Scientist: How does a binder grip a surface crowded with negative charge, yet with greasy side chains lying among the acids? That is the problem at this largely helical site on the tellurite resistance protein TerB from Bacteroidota.

The target sequence is: MFYEELYGELGKLFYYLAAVDGKVHPSEKESLIKLIHQNWEPIESSKDKFGSNQADIIDFSFEYEEEEGFEENEWESFESFYHANRSKFTPGLISNILKTSEAIAASYRKTNKKEQEVLDRMIKLFKS

The starting minibinder is: MRRRRRRERRLYREFRRLLASRSRNPRAAALLRFGEYFYRKYGPEPFARHLGIFRRFYRRFVR

Co-folded model of the target and the binder:
């Protein structure tokens, strides 16, 4: 249950970051999904006691936000989830979330101000 | 209990049954778990309203 909720929330968070300056173009979406999948597929393989392709859950959540999206605050949703489950966020999990987020922001040649603000908010959140 | 809510819950159960029957496929299992996350977070009415998206995901990514 935690990991299913986590991966649902991560897809929302990663889309939020990718789209912070505007809509993600279709060609960029495919590359971003591959990046996310590559960063999270090895973790699923190493801990597959849950019997699921957890990277695929992130992919579906990202695709859903791109197609329809609830207009709710994705950051506040993730922030609430973190605080409710703080003890389950291991340093390894946090490191992989930050690594993936930095890679999404770097997919533009220069990380812009809005993307850096989201990254800074993530860093502050994980220290609390 | 509203008749519309009973229909919406039935649609969710049918979705779960279908994907569970194909859960040897890892993408079907993942779509099932995403659908369960969605239903738990937003409830039966938003799930039923967006069932077309879940069917599209099945055709595109599971098949």
């Amino acid at each position: 249950m935690f990991y299913e909720e986590l991966y649902g929330e991560l897809g929302k968070l990663f889309y939020y970051l990718a789209a912070v300056d505007g809509k993600v173009h279709p060609s960029e979406k495919e590359s971003l999904i591959k990046l996310i999948h590559q960063n999270w597929e090895p973790i699923e393989s190493s801990k597959d006691k849950f019997g699921s392709n957890q990277a695929d859950i992130i992919d579906f959540s990202f695709e859903y936000e791109e197609e329809e999206g609830f207009e709710e605050n994705e950051w506040e949703s993730f922030e609430s989830f973190y605080h409710a489950n703080r003890s389950k966020f291991t340093p390894g999990l946090i490191s992989n979330i930050l690594k993936t987020s930095e890679a999404i922001a770097a997919s533009y040649r220069k990380t812009n101000k809005k993307e850096q603000e989201v990254l800074d908010r993530m860093i502050k959140l994980f220290k609390s | 209990m509203r008749r519309r809510r009973r229909r919406e819950r039935r649609l969710y159960r049918e979705f779960r049954r279908l994907l569970a029957s194909r859960s040897r496929n890892p993408r079907a299992a993942a779509l099932l778990r995403f659908g369960e996350y969605f239903y738990r977070k937003y409830g039966p009415e938003p799930f039923a309203r967006h069932l077309g998206i879940f069917r599209r995901f099945y055709r595109r990514f599971v098949r």

Colleague: Its second and third helices cover the target's Ile57, Phe60 and Tyr64 and reach toward the surrounding glutamates. Every structure and outcome here is a computed prediction, with nothing measured in an assay. Each round edits the binder and is compared with the baseline, the best design so far.

Scientist: Round one is Ala30→Ile/Phe57→Leu. Ala30, in helix two, rests against the target's Asp56 and Phe60, while Phe57, in helix three, meets its Phe60, Glu63 and Tyr64. What happens?

Colleague: The pair brings a predicted loss, with no reliable placement of the binder. Either crowding at position 30 or removing the ring at 57 could be responsible.

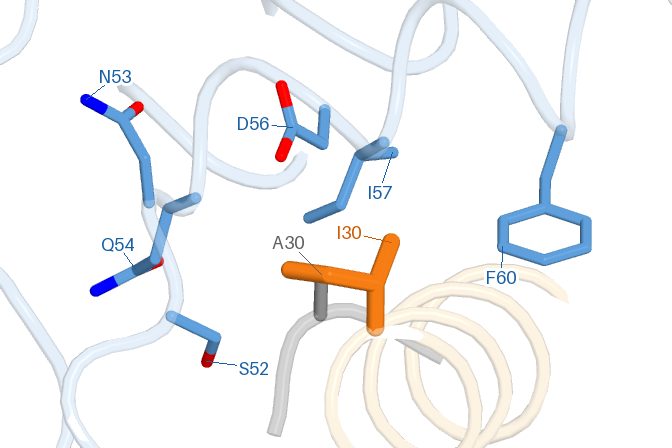
Ala30→Ile near the target's Asp56, Ile57 and Phe60, with the old side chain gray, the new one orange and target residues blue. The close-ups each come from a single predicted structure, whose polar contacts are dashed; some don't hold up in repeat predictions, and the text doesn't count them.

Scientist: What about Arg27→Glu/Leu31→Ile/Arg33→Lys, all in helix two? Arg27 grazes the target's Asp56 and Phe60, Leu31 leans on Phe60, and Arg33 touches Ile57 and forms a salt bridge with Glu4.

Colleague: That is a large predicted loss, and the binding geometry becomes uncertain. Glutamate near the target's Asp56 might be repelled, but the edits cannot be separated.

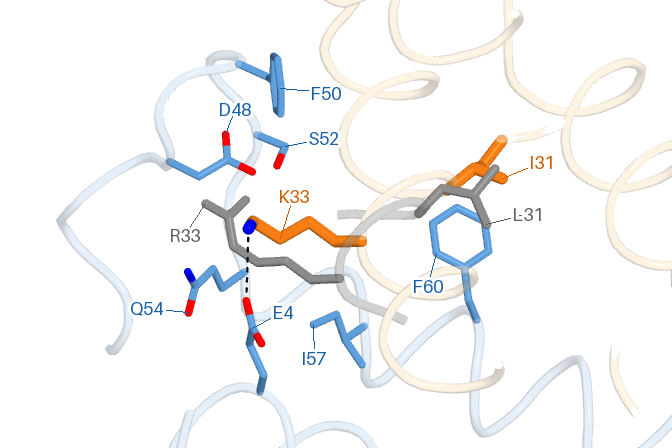
Arg33→Lys and Leu31→Ile with the target's Glu4, Ile57 and Phe60.

Scientist: And Phe57→Met alone, replacing the ring that meets the target's Phe60, Glu63 and Tyr64?

Colleague: A loss is predicted, so the starting design remains the baseline. Methionine reaches the same partners, so the contacts don't explain it. Perhaps a flat, rigid ring fits between the target's aromatics better than a flexible chain.

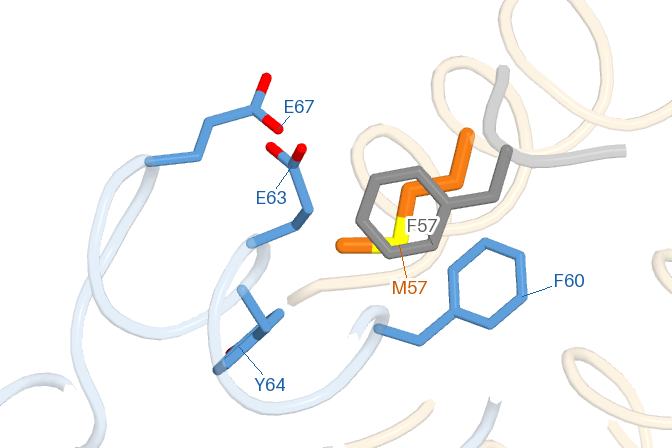
Phe57→Met beside the target's Phe60, Glu63 and Tyr64.

Scientist: How does Ala30→Ile do by itself, where alanine touches the target's Asp56 and Phe60?

Colleague: It gives a predicted loss. Isoleucine adds contact with the target's Ser52 and Ile57, and the binder's Arg49 pairs with Glu71, but its Phe61 leaves Glu63. The branched side chain may shift the binder, so touching more need not mean fitting better.

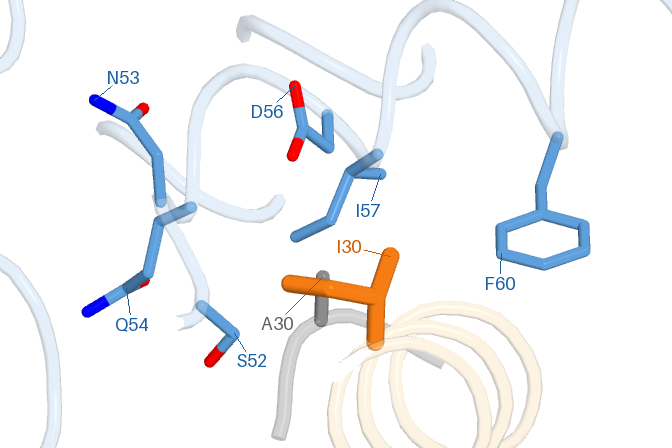
Ala30→Ile among the target's Ser52, Asp56, Ile57 and Phe60.

Scientist: Take Leu31→Glu/Glu36→Tyr. Leu31 lies against the target's Phe60, and Glu36, also in helix two, sits near the like charge of its Glu4.

Colleague: The predicted loss is large, and no trustworthy arrangement emerges. Any relief from repulsion may be outweighed by pressing a charge against the target's Phe60, though neither edit is isolated.

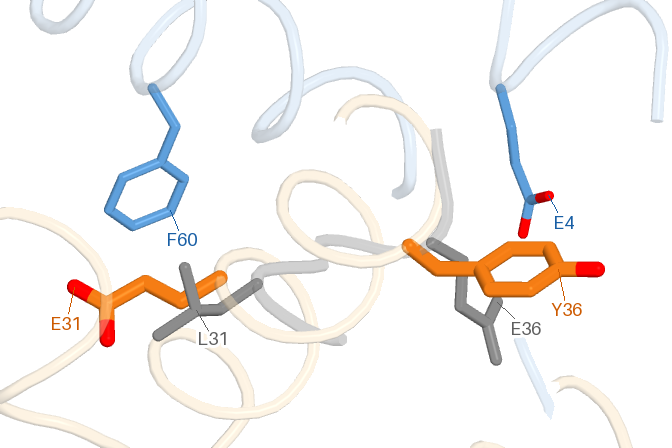
Leu31→Glu and Glu36→Tyr with the target's Phe60 and Glu4.

Scientist: Next is Arg27→Ala/Arg56→Tyr. Arg27 only brushes the target's Asp56 and Phe60, while Arg56, in helix three, pairs with its Glu67.

Colleague: Together they produce a large predicted loss and leave the binder's position unresolved. Both remove positive charge facing an acidic surface, which plausibly weakens the attraction.

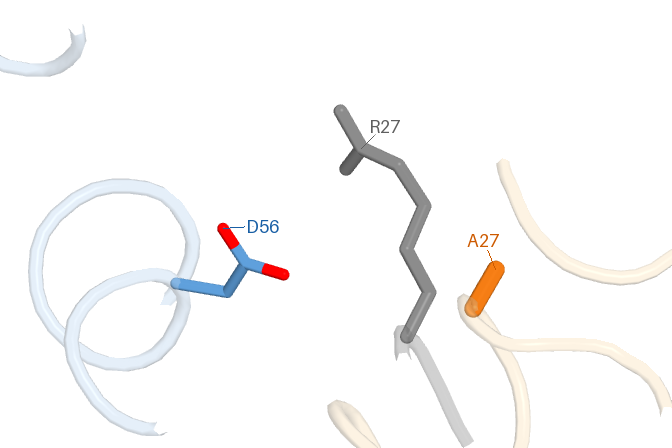
Arg27→Ala near the target's Asp56.

Scientist: What of Phe34→Ala/Tyr42→Asn? Phe34, midway along helix two, contacts the target's Ile57, Phe60, Ser61 and Tyr64. Tyr42, farther along, hydrogen-bonds to its Lys12 and Glu72 and lies against Phe70.

Colleague: Here the prediction is a large loss, without a dependable complex. Alanine would leave a hollow over the hydrophobic patch, and asparagine may fall short of tyrosine's partners. Their shares are unknown.

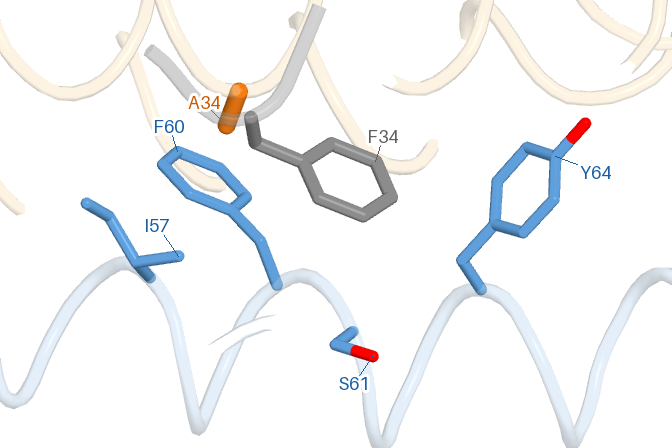
Phe34→Ala facing the target's Ile57, Phe60, Ser61 and Tyr64.

Scientist: Suppose the only edit is Arg27→Pro, given arginine's faint contact with the target's Asp56 and Phe60.

Colleague: That comes out as a predicted loss. Proline just skims Phe60, and a new salt bridge from the binder's Arg60 to the target's Glu63 does not compensate. Charge near Asp56 may matter even without close contact, or proline may disturb the backbone.

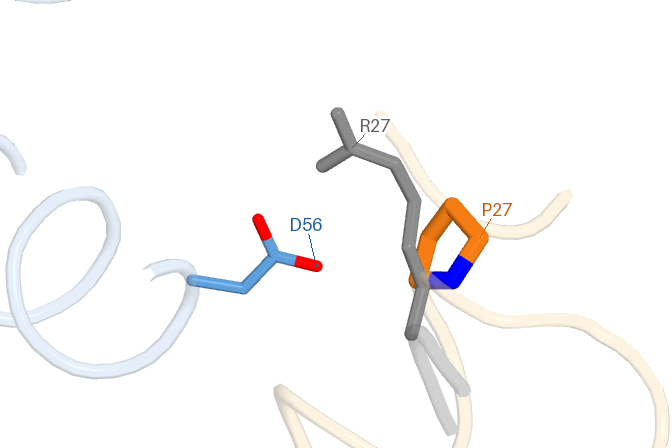
Arg27→Pro near the target's Asp56.

Scientist: Then there is Tyr37→Asn. This helix-two tyrosine lies across the target's Glu5 and Gly8 and hydrogen-bonds to Glu9.

Colleague: The result is a predicted loss, with the docking left in doubt. Glycine exposes a flat stretch of target helix that a ring can cover. Asparagine is probably too small to do that and still reach Glu9.

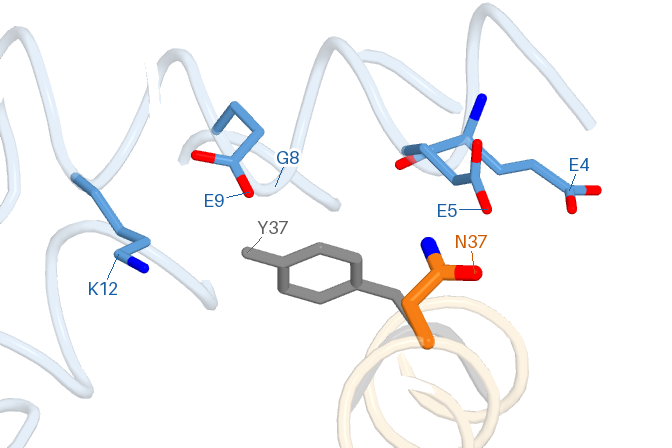
Tyr37→Asn opposite the target's Glu5, Gly8 and Glu9.

Scientist: How about Lys41→Pro? Lys41, late in helix two, forms a salt bridge with the target's Glu9 and a hydrogen bond with Ser77, but sits near its positive Lys12.

Colleague: A large loss is predicted, and there is no convincing binding mode. Proline can make neither side-chain bond, and it may also bend the helix.

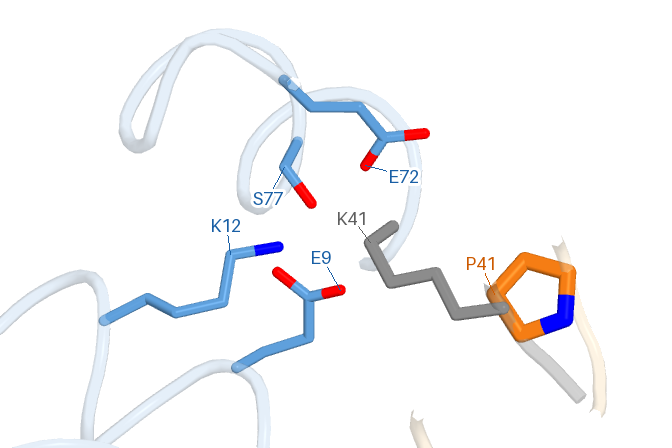
Lys41→Pro among the target's Glu9, Lys12, Glu72 and Ser77.

Scientist: And Lys41→Tyr, replacing that same link to the target's Glu9 and Ser77?

Colleague: Again the predicted loss is large and the placement unreliable. Tyrosine is easier on a helix than proline, so the shared cause is more likely the missing lysine, with its long reach and positive tip.

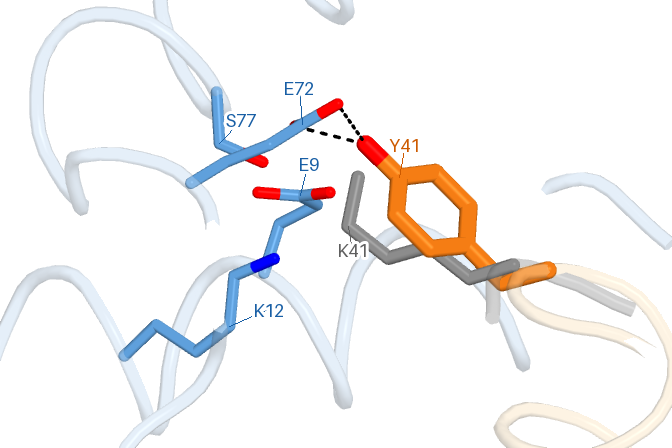
Lys41→Tyr among the target's Glu9, Lys12, Glu72 and Ser77.

Scientist: What does Ala30→Leu do, at the methyl group touching the target's Asp56 and Phe60?

Colleague: It causes a large predicted loss, with no settled orientation. Both isoleucine and leucine fare worse than alanine, which suggests the helices approach too closely here for a bulky side chain.

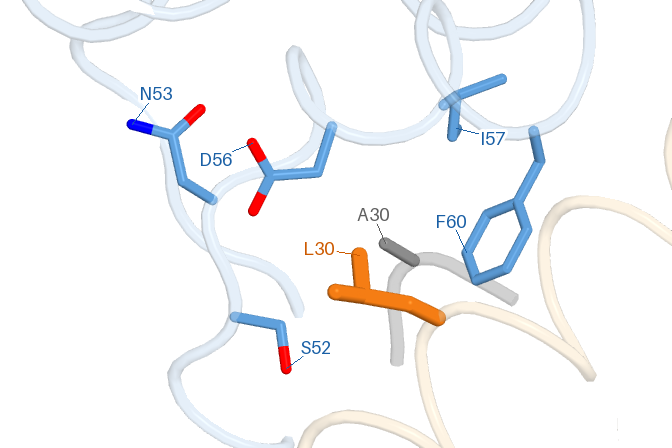
Ala30→Leu near the target's Asp56, Ile57 and Phe60.

Scientist: Now Pro46→Arg. Pro46, early in helix three, hardly reaches the target's Phe70.

Colleague: This is a predicted gain, and it becomes the baseline. Arginine rests against Phe70. The binder's Ala30 picks up the target's Ile57 and its Tyr37 sits closer to Glu9, while its Lys41 escapes Lys12, although its Phe61 leaves Glu63. Longer reach and added positive charge probably suit this acidic edge.

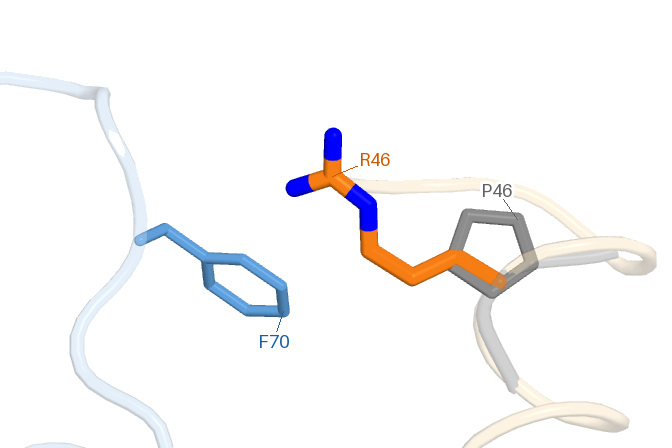
Pro46→Arg beside the target's Phe70.

Scientist: On that baseline, what about Leu31→Ile/Ile53→Gln? Leu31 touches the target's Phe60, and Ile53, in helix three, lies against its Tyr64 and Glu68.

Colleague: They amount to a large predicted loss. Ile31 keeps Phe60, while Gln53 keeps Tyr64 and trades Glu68 for a hydrogen bond to Glu67. The binder's Lys41 is also back near the target's Lys12. That new bond may be poor payment for hydrophobic packing, though Leu31→Ile appeared in an earlier loss too.

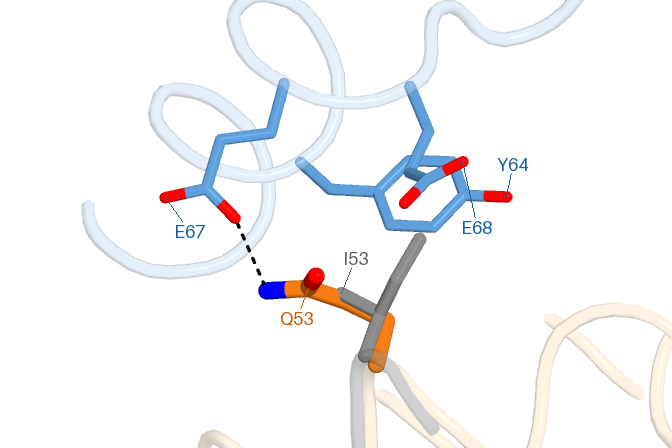
Ile53→Gln with the target's Tyr64, Glu67 and Glu68.

Scientist: Consider Tyr37→His. Tyrosine now covers the target's Glu5, Gly8 and Glu9, still hydrogen-bonding to Glu9.

Colleague: The prediction shows a large loss. Histidine stays over Glu5 and Gly8 but bonds to Glu5 instead of Glu9, and the binder's Lys41 loses a salt bridge that this baseline makes with the target's Glu72. As with asparagine, the shorter side chain seems unable to span the site.

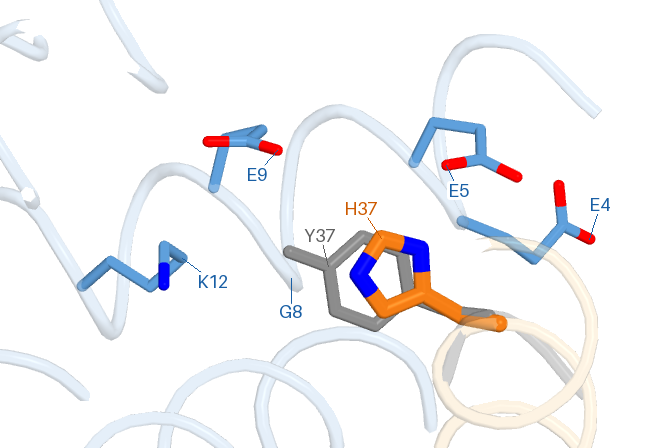
Tyr37→His opposite the target's Glu5, Gly8 and Glu9.

Scientist: What follows from Arg27→Ile/Phe34→Met/Ile53→Ala? Arg27 grazes the target's Asp56 and Phe60, Phe34 contacts Phe60, Ser61 and Tyr64, and Ile53 meets Tyr64 and Glu68.

Colleague: A large predicted loss follows, with no credible fit. Thinning the cover on the target's Tyr64 from both helices is a plausible cause, but a charge disappears as well, so no single edit can be blamed.

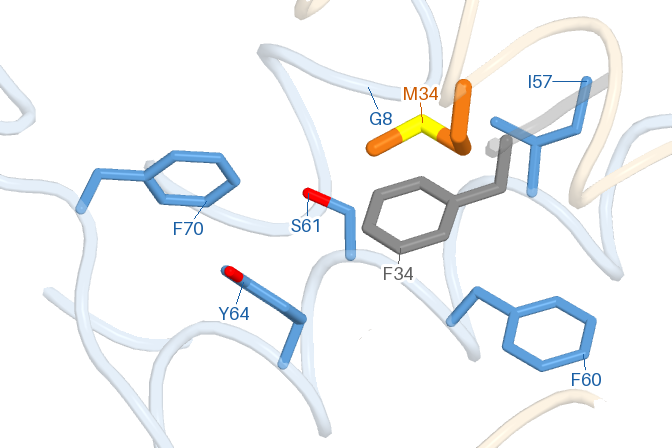
Phe34→Met facing the target's Phe60, Ser61 and Tyr64.

Scientist: And Arg33→Lys/Phe61→Tyr? Arg33 touches the target's Phe50 and Ile57 and pairs with Glu4. Phe61, at the end of helix three, rests on the target's Phe60.

Colleague: The pair earns a predicted gain and is carried forward. Lys33 retains Glu4 and Ile57, while Tyr61 keeps Phe60 and adds a hydrogen bond to Glu63. The binder's Arg46 and Arg60 gain salt bridges to the target's Glu72 and Glu63, respectively, as its Lys41 releases Glu72. The new hydroxyl may help by bonding without sacrificing the ring, but its effect is not isolated.

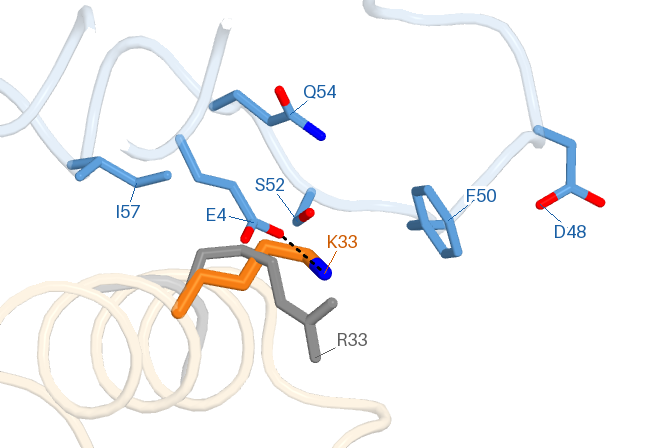
Arg33→Lys near the target's Glu4, Phe50 and Ile57.

Scientist: What about Arg27→Lys/Ala29→Arg/Lys33→Gly, all in helix two? Arg27 now only skims the target's Phe60, Ala29 scarcely touches Ser52, and Lys33 contacts Ile57 and pairs with Glu4.

Colleague: A gain is predicted, making this the baseline. Lys27 settles against the target's Asp56 in a salt bridge, Arg29 finds no lasting partner, and Gly33 makes only glancing contact with Glu4 and Ile57. The new bridge may offset the lost one, especially as the binder's Arg40 still pairs with Glu4, but the credit cannot be divided.

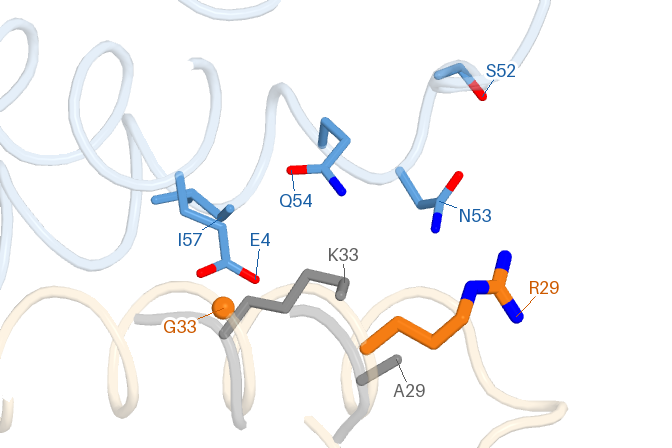
Lys33→Gly and Ala29→Arg near the target's Glu4, Ser52 and Ile57.

Scientist: Which design is best overall?

Colleague: That one, carrying Arg27→Lys/Ala29→Arg/Arg33→Gly/Pro46→Arg/Phe61→Tyr relative to the start. It shows a large predicted gain over the starting design, with a confidently modelled interface.

Its sequence is: MRRRRRRERRLYREFRRLLASRSRNPKARALLGFGEYFYRKYGPERFARHLGIFRRFYRRYVR

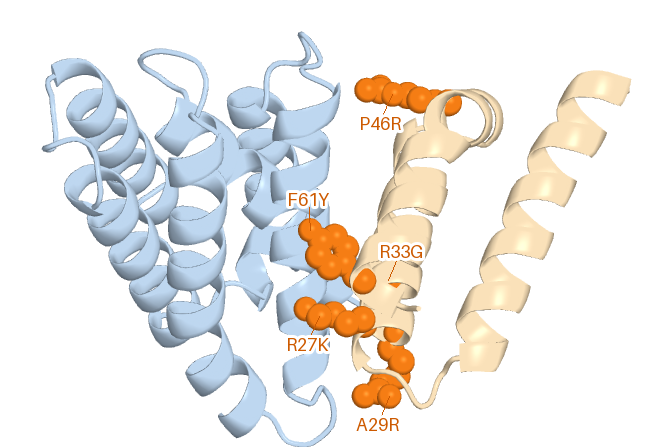
The whole final complex, with the target pale blue, the binder pale orange and side chains that differ from the start as orange spheres.

Scientist: So what does this target want from a binder?

Colleague: The predictions favor a hydrophobic center over the target's Ile57, Phe60 and Tyr64, supplied by the binder's Leu31, Phe34, Phe38, Ile53 and Phe57, with a small alanine at 30. At the borders they favor tyrosines that both pack and hydrogen-bond, with Tyr37 reaching the target's Glu9, Tyr42 its Lys12 and Glu72, and Tyr61 its Glu63.

Around that, they favor long, positive side chains. The binder's Lys27 meets the target's Asp56, Arg40 meets Glu4, Lys41 meets Glu9, Arg46 meets Glu72, and Arg56 and Arg60 share Glu67, with Arg60 also reaching Glu63. Position 33 appears able to do without its charge in this setting.

Edits made alone argue against bulk at binder position 30, proline at 27, shorter side chains at 37, methionine at 57 and replacing Lys41. Combined edits suggest, less firmly, avoiding a smaller or more polar center and new acids facing this already acidic target.